User: The target is a DUF4442 domain-containing protein from Gammaproteobacteria.

Target sequence: MKLPDIRSIYALPGGRRLISRGIGFVAPYSGSIGARVEALADGHARLRMPDKRSNRNHLSSIHACALSTLAETTAGLSVLYSLPADMRGIAVHLGVDYHAKARGPIVATARWAVPASGEQVERDIEVLMHDRDDVLVASAIVRYRLGPRG

Starting minibinder sequence: SEFEEVKKKANELIDKAVQAIKDGDPNKGMSYVRMALSAIKNSNLSSKQKDYLYKMVGQMLQDNYKKIKASGDKKKAENMLLLYFVWAWGRNFS

Predicted complex (target, then binder):
Amino acid sequence: MKLPDIRSIYALPGGRRLISRGIGFVAPYSGSIGARVEALADGHARLRMPDKRSNRNHLSSIHACALSTLAETTAGLSVLYSLPADMRGIAVHLGVDYHAKARGPIVATARWAVPASGEQVERDIEVLMHDRDDVLVASAIVRYRLGPRG
Amino acid sequence: SEFEEVKKKANELIDKAVQAIKDGDPNKGMSYVRMALSAIKNSNLSSKQKDYLYKMVGQMLQDNYKKIKASGDKKKAENMLLLYFVWAWGRNFS
């Protein structure tokens, strides 16, 4: 049996917890925001970031950089889950618009069109970030350069 | 040759990663996997040689996962999957 891919881990009982734990080991900076995986699917990811003190600015709102990190992490997990095994990707742009004061836990949802195996393309991954009241507090575009492995 | 040197170093690091899982230290295990992938990435090897070694690391993790899962130790088997996550992440984003 081949070594499981991230899809195989996700499918296991407790798989979301394992993946959430893994973020902090591969990307300690990204892991510092404490995001938890809620859903992964082709061209899609949903993560929840807690409203913890280390994620707040001095005005008790969620720090803009925590929102930016959440967007990048959500997009990155969506890419890791969605790309065929013969493909790889690298983020080349992160742009974030902040629409409202962000308080409480934030849910980020990434959506994008997954390319076919063998394509050399750029893709924009849209990440929408909502608070508990379903208010859009931020939106982001993470652009990935995607292509076949070497 | 550089290929044999990098291959030997990667093998040694993955053996240490698996031993760390057996010792109950998944954080150290994940660090060893990251070091193995970094040694491959930072080498002067060709892209095809690097891809071969990335796949070799994945196969070593698969073989050890099978052994540990067969032993019935669910916690260690789960921790082996964290090593796989580090490998998958590194292969896609490094």
């Amino acid at each position: 049996m081949k070594l499981p891919d991230i899809r195989s881990i996700y499918a296991l009982p407790g798989g979301r917890r394992l993946i959430s734990r893994g973020i902090g080991f591969v990307a300690p900076y990204s892991g510092s925001i404490g995001a938890r995986v809620e859903a992964l699917a082709d061209g899609h990811a949903r993560l929840r970031m807690p409203d913890k003190r280390s994620n707040r600015n001095h005005l008790s709102s969620i720090h803009a950089c925590a929102l930016s990190t959440l967007a990048e992490t959500t997009a990155g997990l969506s890419v890791l889950y969605s790309l065929p095994a013969d493909m790889r990707g690298i983020a080349v742009h992160l742009g974030v618009d902040y629409h409202a004061k962000a308080r409480g836990p934030i849910v980020a949802t990434a959506r994008w069109a997954v390319p076919a195996s063998g394509e050399q393309v750029e893709r924009d991954i849209e990440v929408l970030m909502h608070d508990r009241d379903d208010v859009l507090v931020a939106s982001a575009i993470v652009r990935y350069r995607l292509g076949p492995r070497g | 040759s550089e290929f044999e040197e990098v291959k030997k170093k990667a093998n040694e690091l993955i053996d240490k990663a698996v031993q760390a899982i057996k010792d109950g230290d998944p954080n150290k295990g994940m660090s060893y996997v990251r070091m193995a992938l970094s040694a491959i990435k930072n080498s002067n090897l060709s892209s095809k040689q690097k891809d071969y070694l990335y796949k070799m690391v994945g196969q070593m993790l698969q073989d050890n996962y099978k052994k540990i899962k067969a032993s019935g130790d669910k916690k260690k088997a789960e921790n082996m999957l964290l090593l796989y996550f580090v490998w998958a992440w590194g292969r896609n984003f490094s």

Reply: All structures here are modeled, so every effect on binding is a prediction, not a measurement.

User: With the starting binder as the template, what does p.Arg91Asp in helix 4 do?

Reply: Predicted affinity decreases. Arg91 hydrogen-bonds to the target's Ala85 backbone and lies against its Arg149, despite their like charges. Aspartate trades these contacts for salt bridges to target Arg88 and Arg149, while binder Phe85 and Phe93 lose some packing. Complementary charge apparently cannot cover those losses.

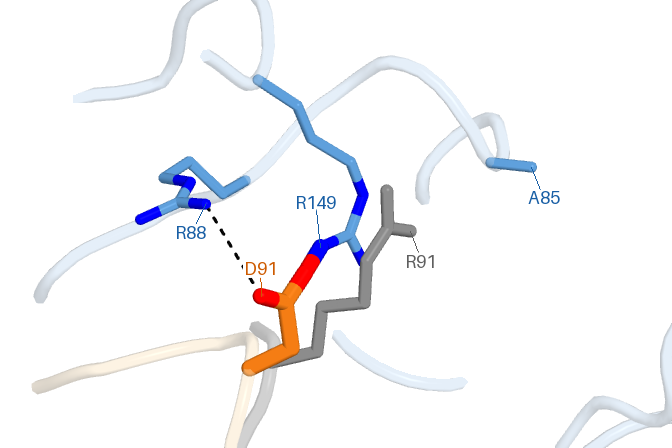
The p.Arg91Asp site, with the old side chain gray, the new one orange, and target Ala85, Arg88 and Arg149 blue. Throughout, dashed lines are the polar contacts of just the one model drawn; the discussion ignores those that don't recur across predictions.

User: What about p.Asn27Lys in helix 2?

Reply: It is predicted to be neutral, and the template stays. Asn27 rests against target Phe25, which lysine only grazes. Binder Leu82 picks up that ring, perhaps compensating, while Leu81 and Tyr84 lose contacts near the target's N-terminus.

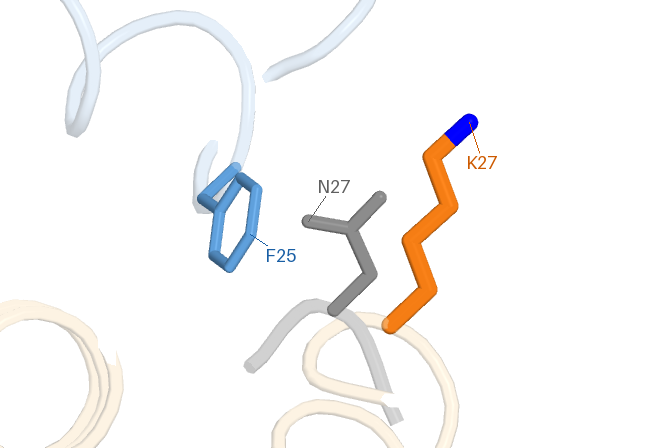
The p.Asn27Lys site beside target Phe25.

User: And p.Asn27Leu at the same position?

Reply: Predicted affinity is about the same, so asparagine remains. Leucine keeps the contact with target Phe25, but being nonpolar brings no evident advantage here. Elsewhere, binder Leu81 exchanges target Pro4 for Leu12, and packing on target Leu3 thins.

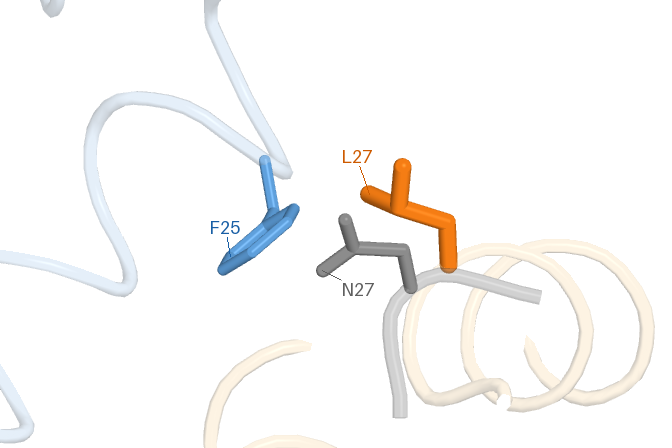
The p.Asn27Leu site beside target Phe25.

User: How does p.Trp89Leu in helix 4 fare?

Reply: It is predicted to be harmful. Trp89 lies against the target's hydrophobic Val26 and Leu80. The leucine candidate cannot be placed reliably, so its contacts are unknown, but a smaller side chain may fail to span the surface that the indole covers.

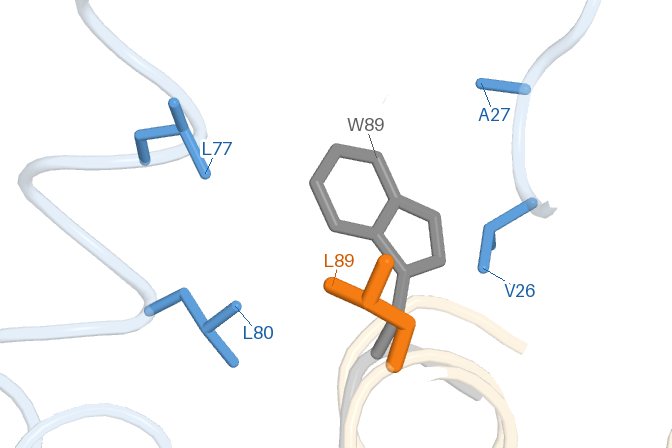
The p.Trp89Leu site with target Val26, Ala27, Leu77 and Leu80.

User: What happens with p.Pro26Leu in helix 2?

Reply: Predicted binding is stronger, and this candidate becomes the template. Proline makes no consistent contact, whereas leucine reaches target Phe25. Binder Val86 also shifts from target Val26 to that ring, while Tyr84 leaves target Asp5. Better nonpolar cover for the ring is a plausible cause, and replacing proline may also steady the helix.

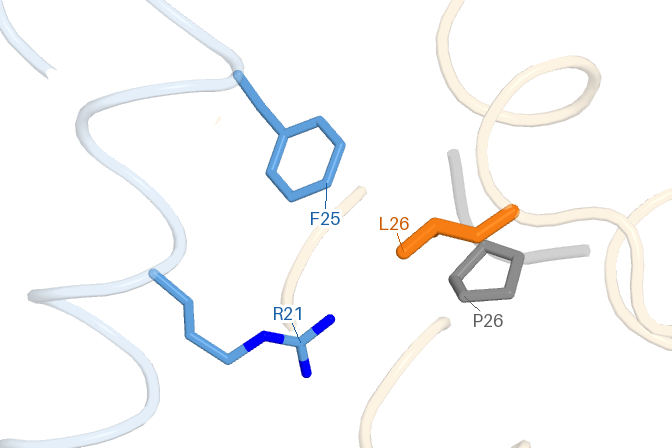
The p.Pro26Leu site with target Arg21 and Phe25.

User: What does p.Asn27Phe do next door?

Reply: It is expected to reduce affinity. In this template Asn27 only brushes target Phe25. Phenylalanine packs against it, but binder Val86 slips back from that ring to target Val26. The added ring may disturb the arrangement that comes with binder Leu26.

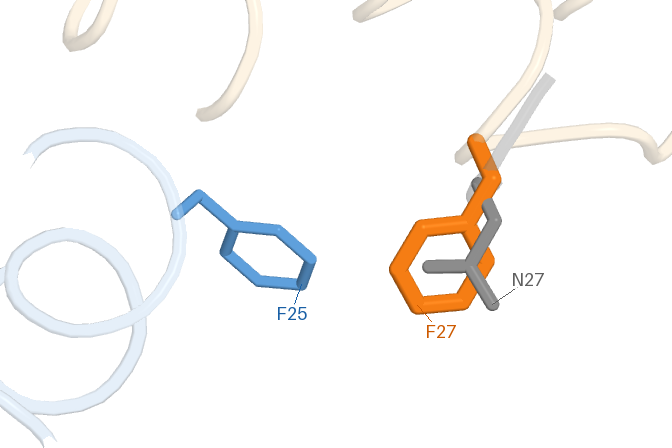
The p.Asn27Phe site beside target Phe25.

User: How about p.Leu82Met in helix 4?

Reply: Predicted affinity decreases sharply. Both side chains touch target Leu18 and Arg21, and binder Val86 even gains target Val26, so the contacts do not explain the drop. Branched leucine may fit more snugly than flexible methionine.

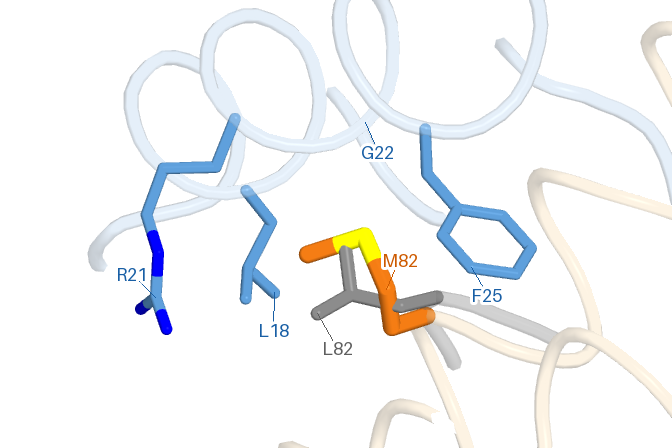
The p.Leu82Met site with target Leu18, Arg21, Gly22 and Phe25.

User: And p.Asn79Tyr in the same helix?

Reply: It is predicted to be harmless, but is not carried forward. Asparagine and tyrosine both merely skim target Arg21, suggesting that this position is too peripheral for an aromatic ring to add much.

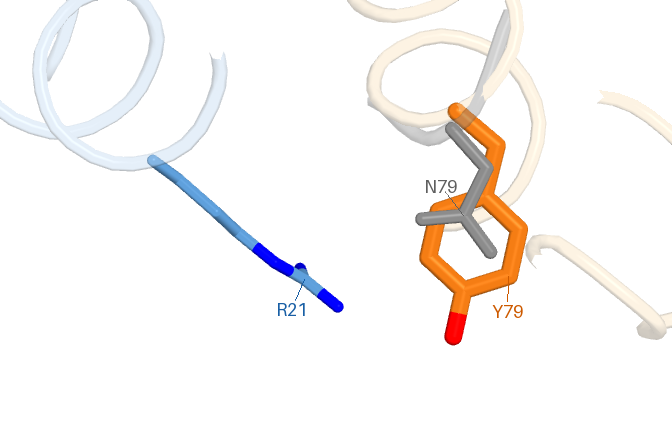
The p.Asn79Tyr site beside target Arg21.

User: Back in helix 2, what does p.Leu26Glu do?

Reply: Predicted binding is weaker, so leucine stays. Glutamate forms a salt bridge with target Arg21, but both this position and binder Val86 lose target Phe25. As the comparison with proline suggests, covering that ring seems to be what matters here.

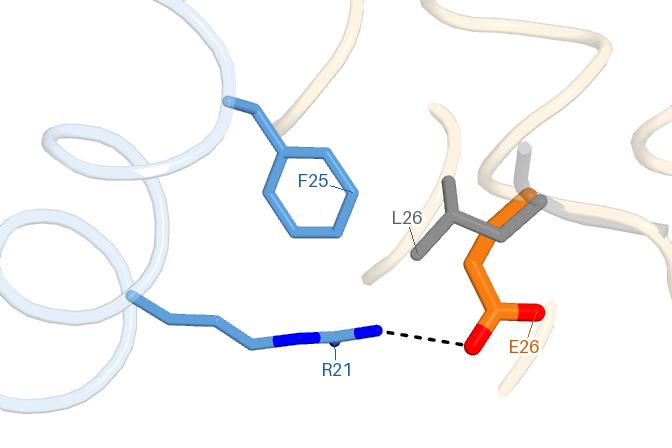
The p.Leu26Glu site with target Arg21 and Phe25.

User: What is the effect of p.Asn92Met in helix 4?

Reply: It is expected to enhance affinity greatly, and it joins Leu26 in the template. Methionine gives up asparagine's hydrogen bond to target Arg149, while keeping the contact with target Leu80 and the backbone hydrogen bond to Gly89. It also reaches target Leu83 and Arg88, and binder Ser47 meets target Gly150. The longer, nonpolar side chain probably fills a hydrophobic patch that a short amide suits poorly.

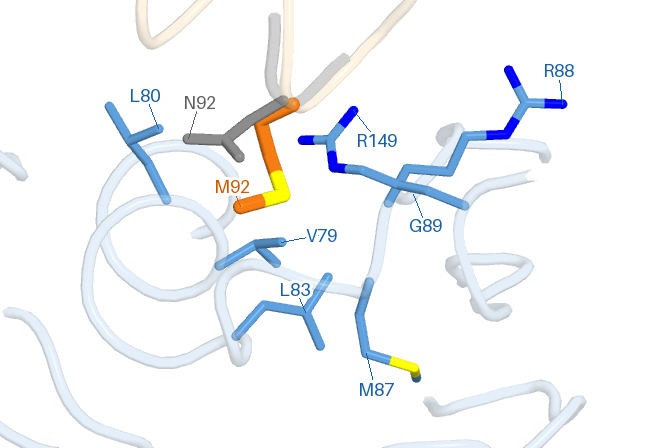
The p.Asn92Met site with target Val79, Leu80, Leu83, Met87, Arg88, Gly89 and Arg149.

User: How does p.Met30Val in helix 2 compare?

Reply: It is predicted to be neutral, and the template keeps methionine. Either residue sits against target Phe25, so a smaller hydrophobic group seems sufficient. A new hydrogen bond from binder Arg34 to the target's Val26 backbone brings no clear net gain.

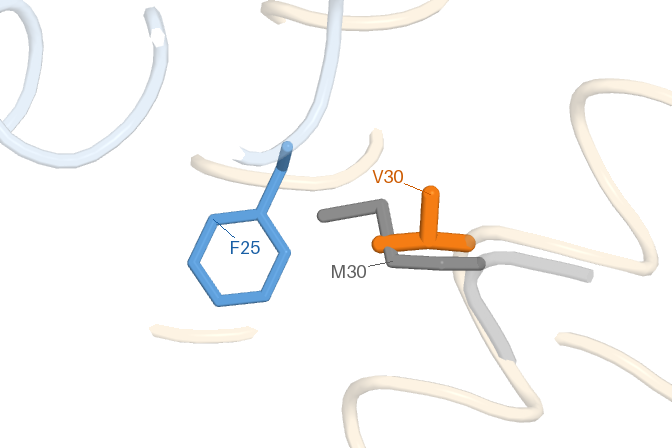
The p.Met30Val site beside target Phe25.

User: What about p.Ser94Glu at the binder's C-terminus?

Reply: It is predicted to be deleterious. The Ser94 backbone hydrogen-bonds to target Arg88, whereas glutamate hardly engages target Arg88, Arg149 or Gly150 and forms no salt bridge. Binder Met92 trades target Arg88 for Val79, and Phe93 loses target Val79 and Leu80. The mutation appears to unsettle its hydrophobic neighbors.

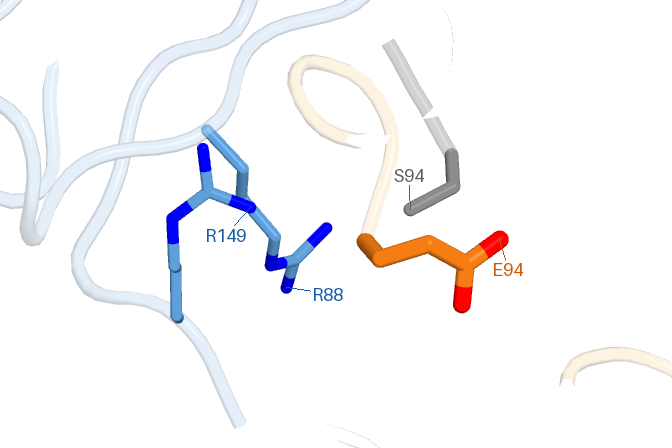
The p.Ser94Glu site with target Arg88 and Arg149.

User: And p.Ser47Leu in helix 3?

Reply: Predicted binding is essentially unchanged, so serine is retained. Both residues touch Gly150 at the end of the target chain, which has no side chain and probably offers leucine little to bury.

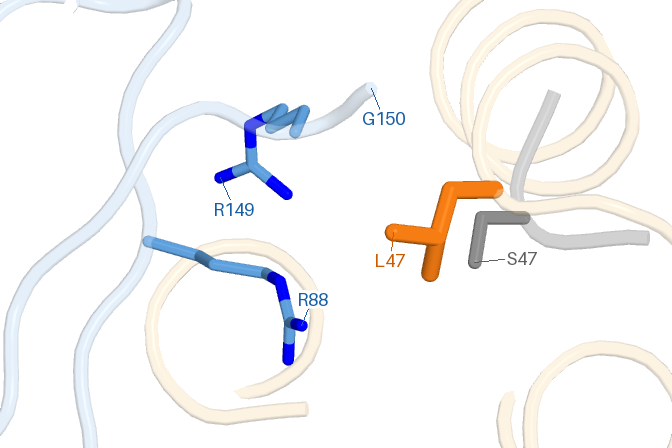
The p.Ser47Leu site with target Arg88, Arg149 and Gly150.

User: What does p.Tyr84Ile in helix 4 do?

Reply: It is predicted to be beneficial, and it enters the template. Tyrosine touches target Pro4 and hydrogen-bonds to its backbone. Isoleucine keeps only the packing, while binder Leu81 gains target Leu12. A compact aliphatic side chain may let the helix settle better, outweighing the lost bond.

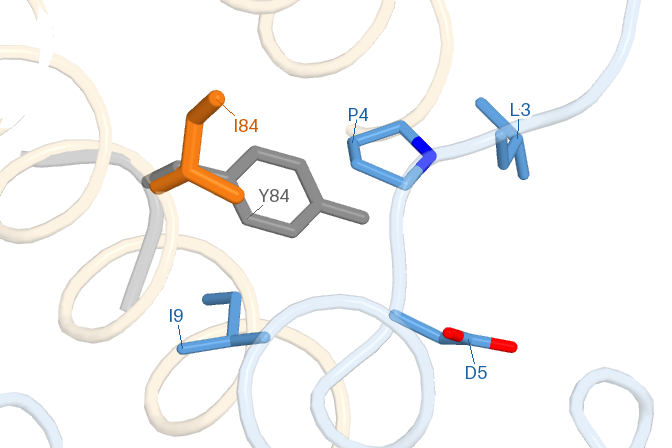
The p.Tyr84Ile site with target Leu3, Pro4, Asp5 and Ile9.

User: How does p.Asp51Tyr in helix 3 fare?

Reply: Predicted affinity decreases. Asp51 forms a salt bridge with target Arg149, while uncharged tyrosine just leans on it. Binder Val86, Arg91 and Ser94 gain contacts, and Phe93 loses target Gly89. The negative charge may matter because binder Arg91 sits close to that same target arginine.

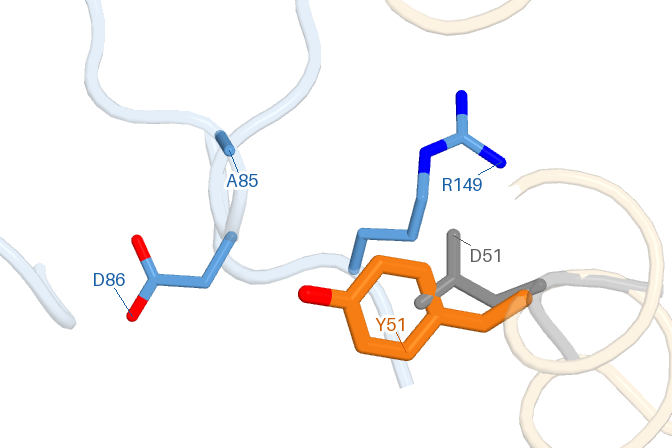
The p.Asp51Tyr site with target Ala85, Asp86 and Arg149.

User: What happens with p.Arg91Gly in helix 4?

Reply: It is expected to reduce affinity. Glycine keeps the backbone hydrogen bond to target Arg149, but loses arginine's packing there and its bond to target Ala85. Binder Trp87 also leaves target Leu3 and Pro4. Since aspartate is unfavorable too, arginine's reach and hydrogen bonding probably matter, and glycine may additionally loosen the helix.

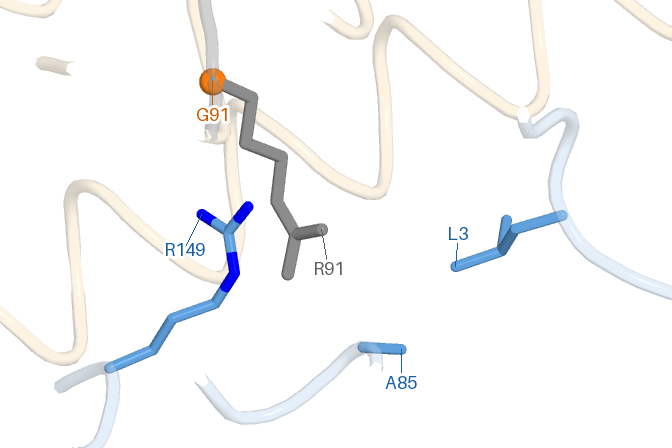
The p.Arg91Gly site with target Leu3, Ala85 and Arg149.

User: Which candidate ranks highest overall?

Reply: The one combining p.Pro26Leu, p.Tyr84Ile and p.Asn92Met. Its predicted binding is far stronger than the starting binder's, and its interface is modeled with confidence.

Its sequence: SEFEEVKKKANELIDKAVQAIKDGDLNKGMSYVRMALSAIKNSNLSSKQKDYLYKMVGQMLQDNYKKIKASGDKKKAENMLLLIFVWAWGRMFS

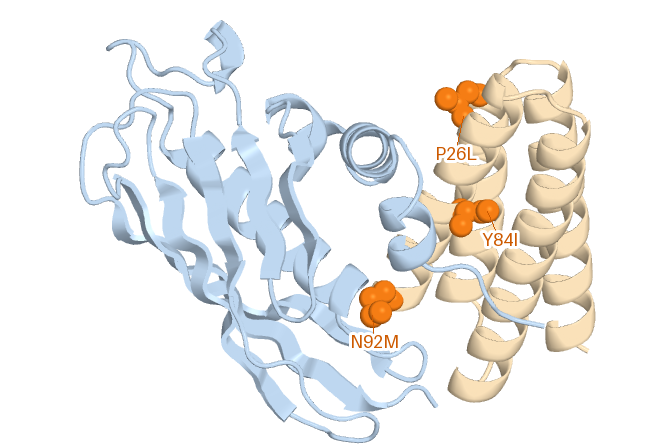
The whole complex, with the target pale blue, the binder pale orange, and side chains that differ from the start as orange spheres.

User: What does this target want from a binder?

Reply: The predictions favor a hydrophobic face on binder helix 4. Its Phe85, Trp89 and Phe93 cover the patch around target Val26, Leu77 and Leu80, though only Trp89 is varied here. Beside them, the preferred binder residues are a long, nonpolar methionine at 92, a compact isoleucine at 84 against target Pro4, and leucine at 82 against target Leu18 and Arg21.

On helix 2, they favor nonpolar cover for target Phe25, with leucine at 26 and methionine or valine at 30. At the polar edge, they favor binder Asp51 paired with target Arg149, Arg91 reaching the target's Ala85 backbone, and Ser94 with its backbone bonded to target Arg88.

They argue against shrinking binder Trp89 or Arg91, placing methionine at 82 or phenylalanine at 27, and adding acids at 26, 91 or 94 merely because a target arginine is near. In these models, a new salt bridge does not repay the packing it displaces.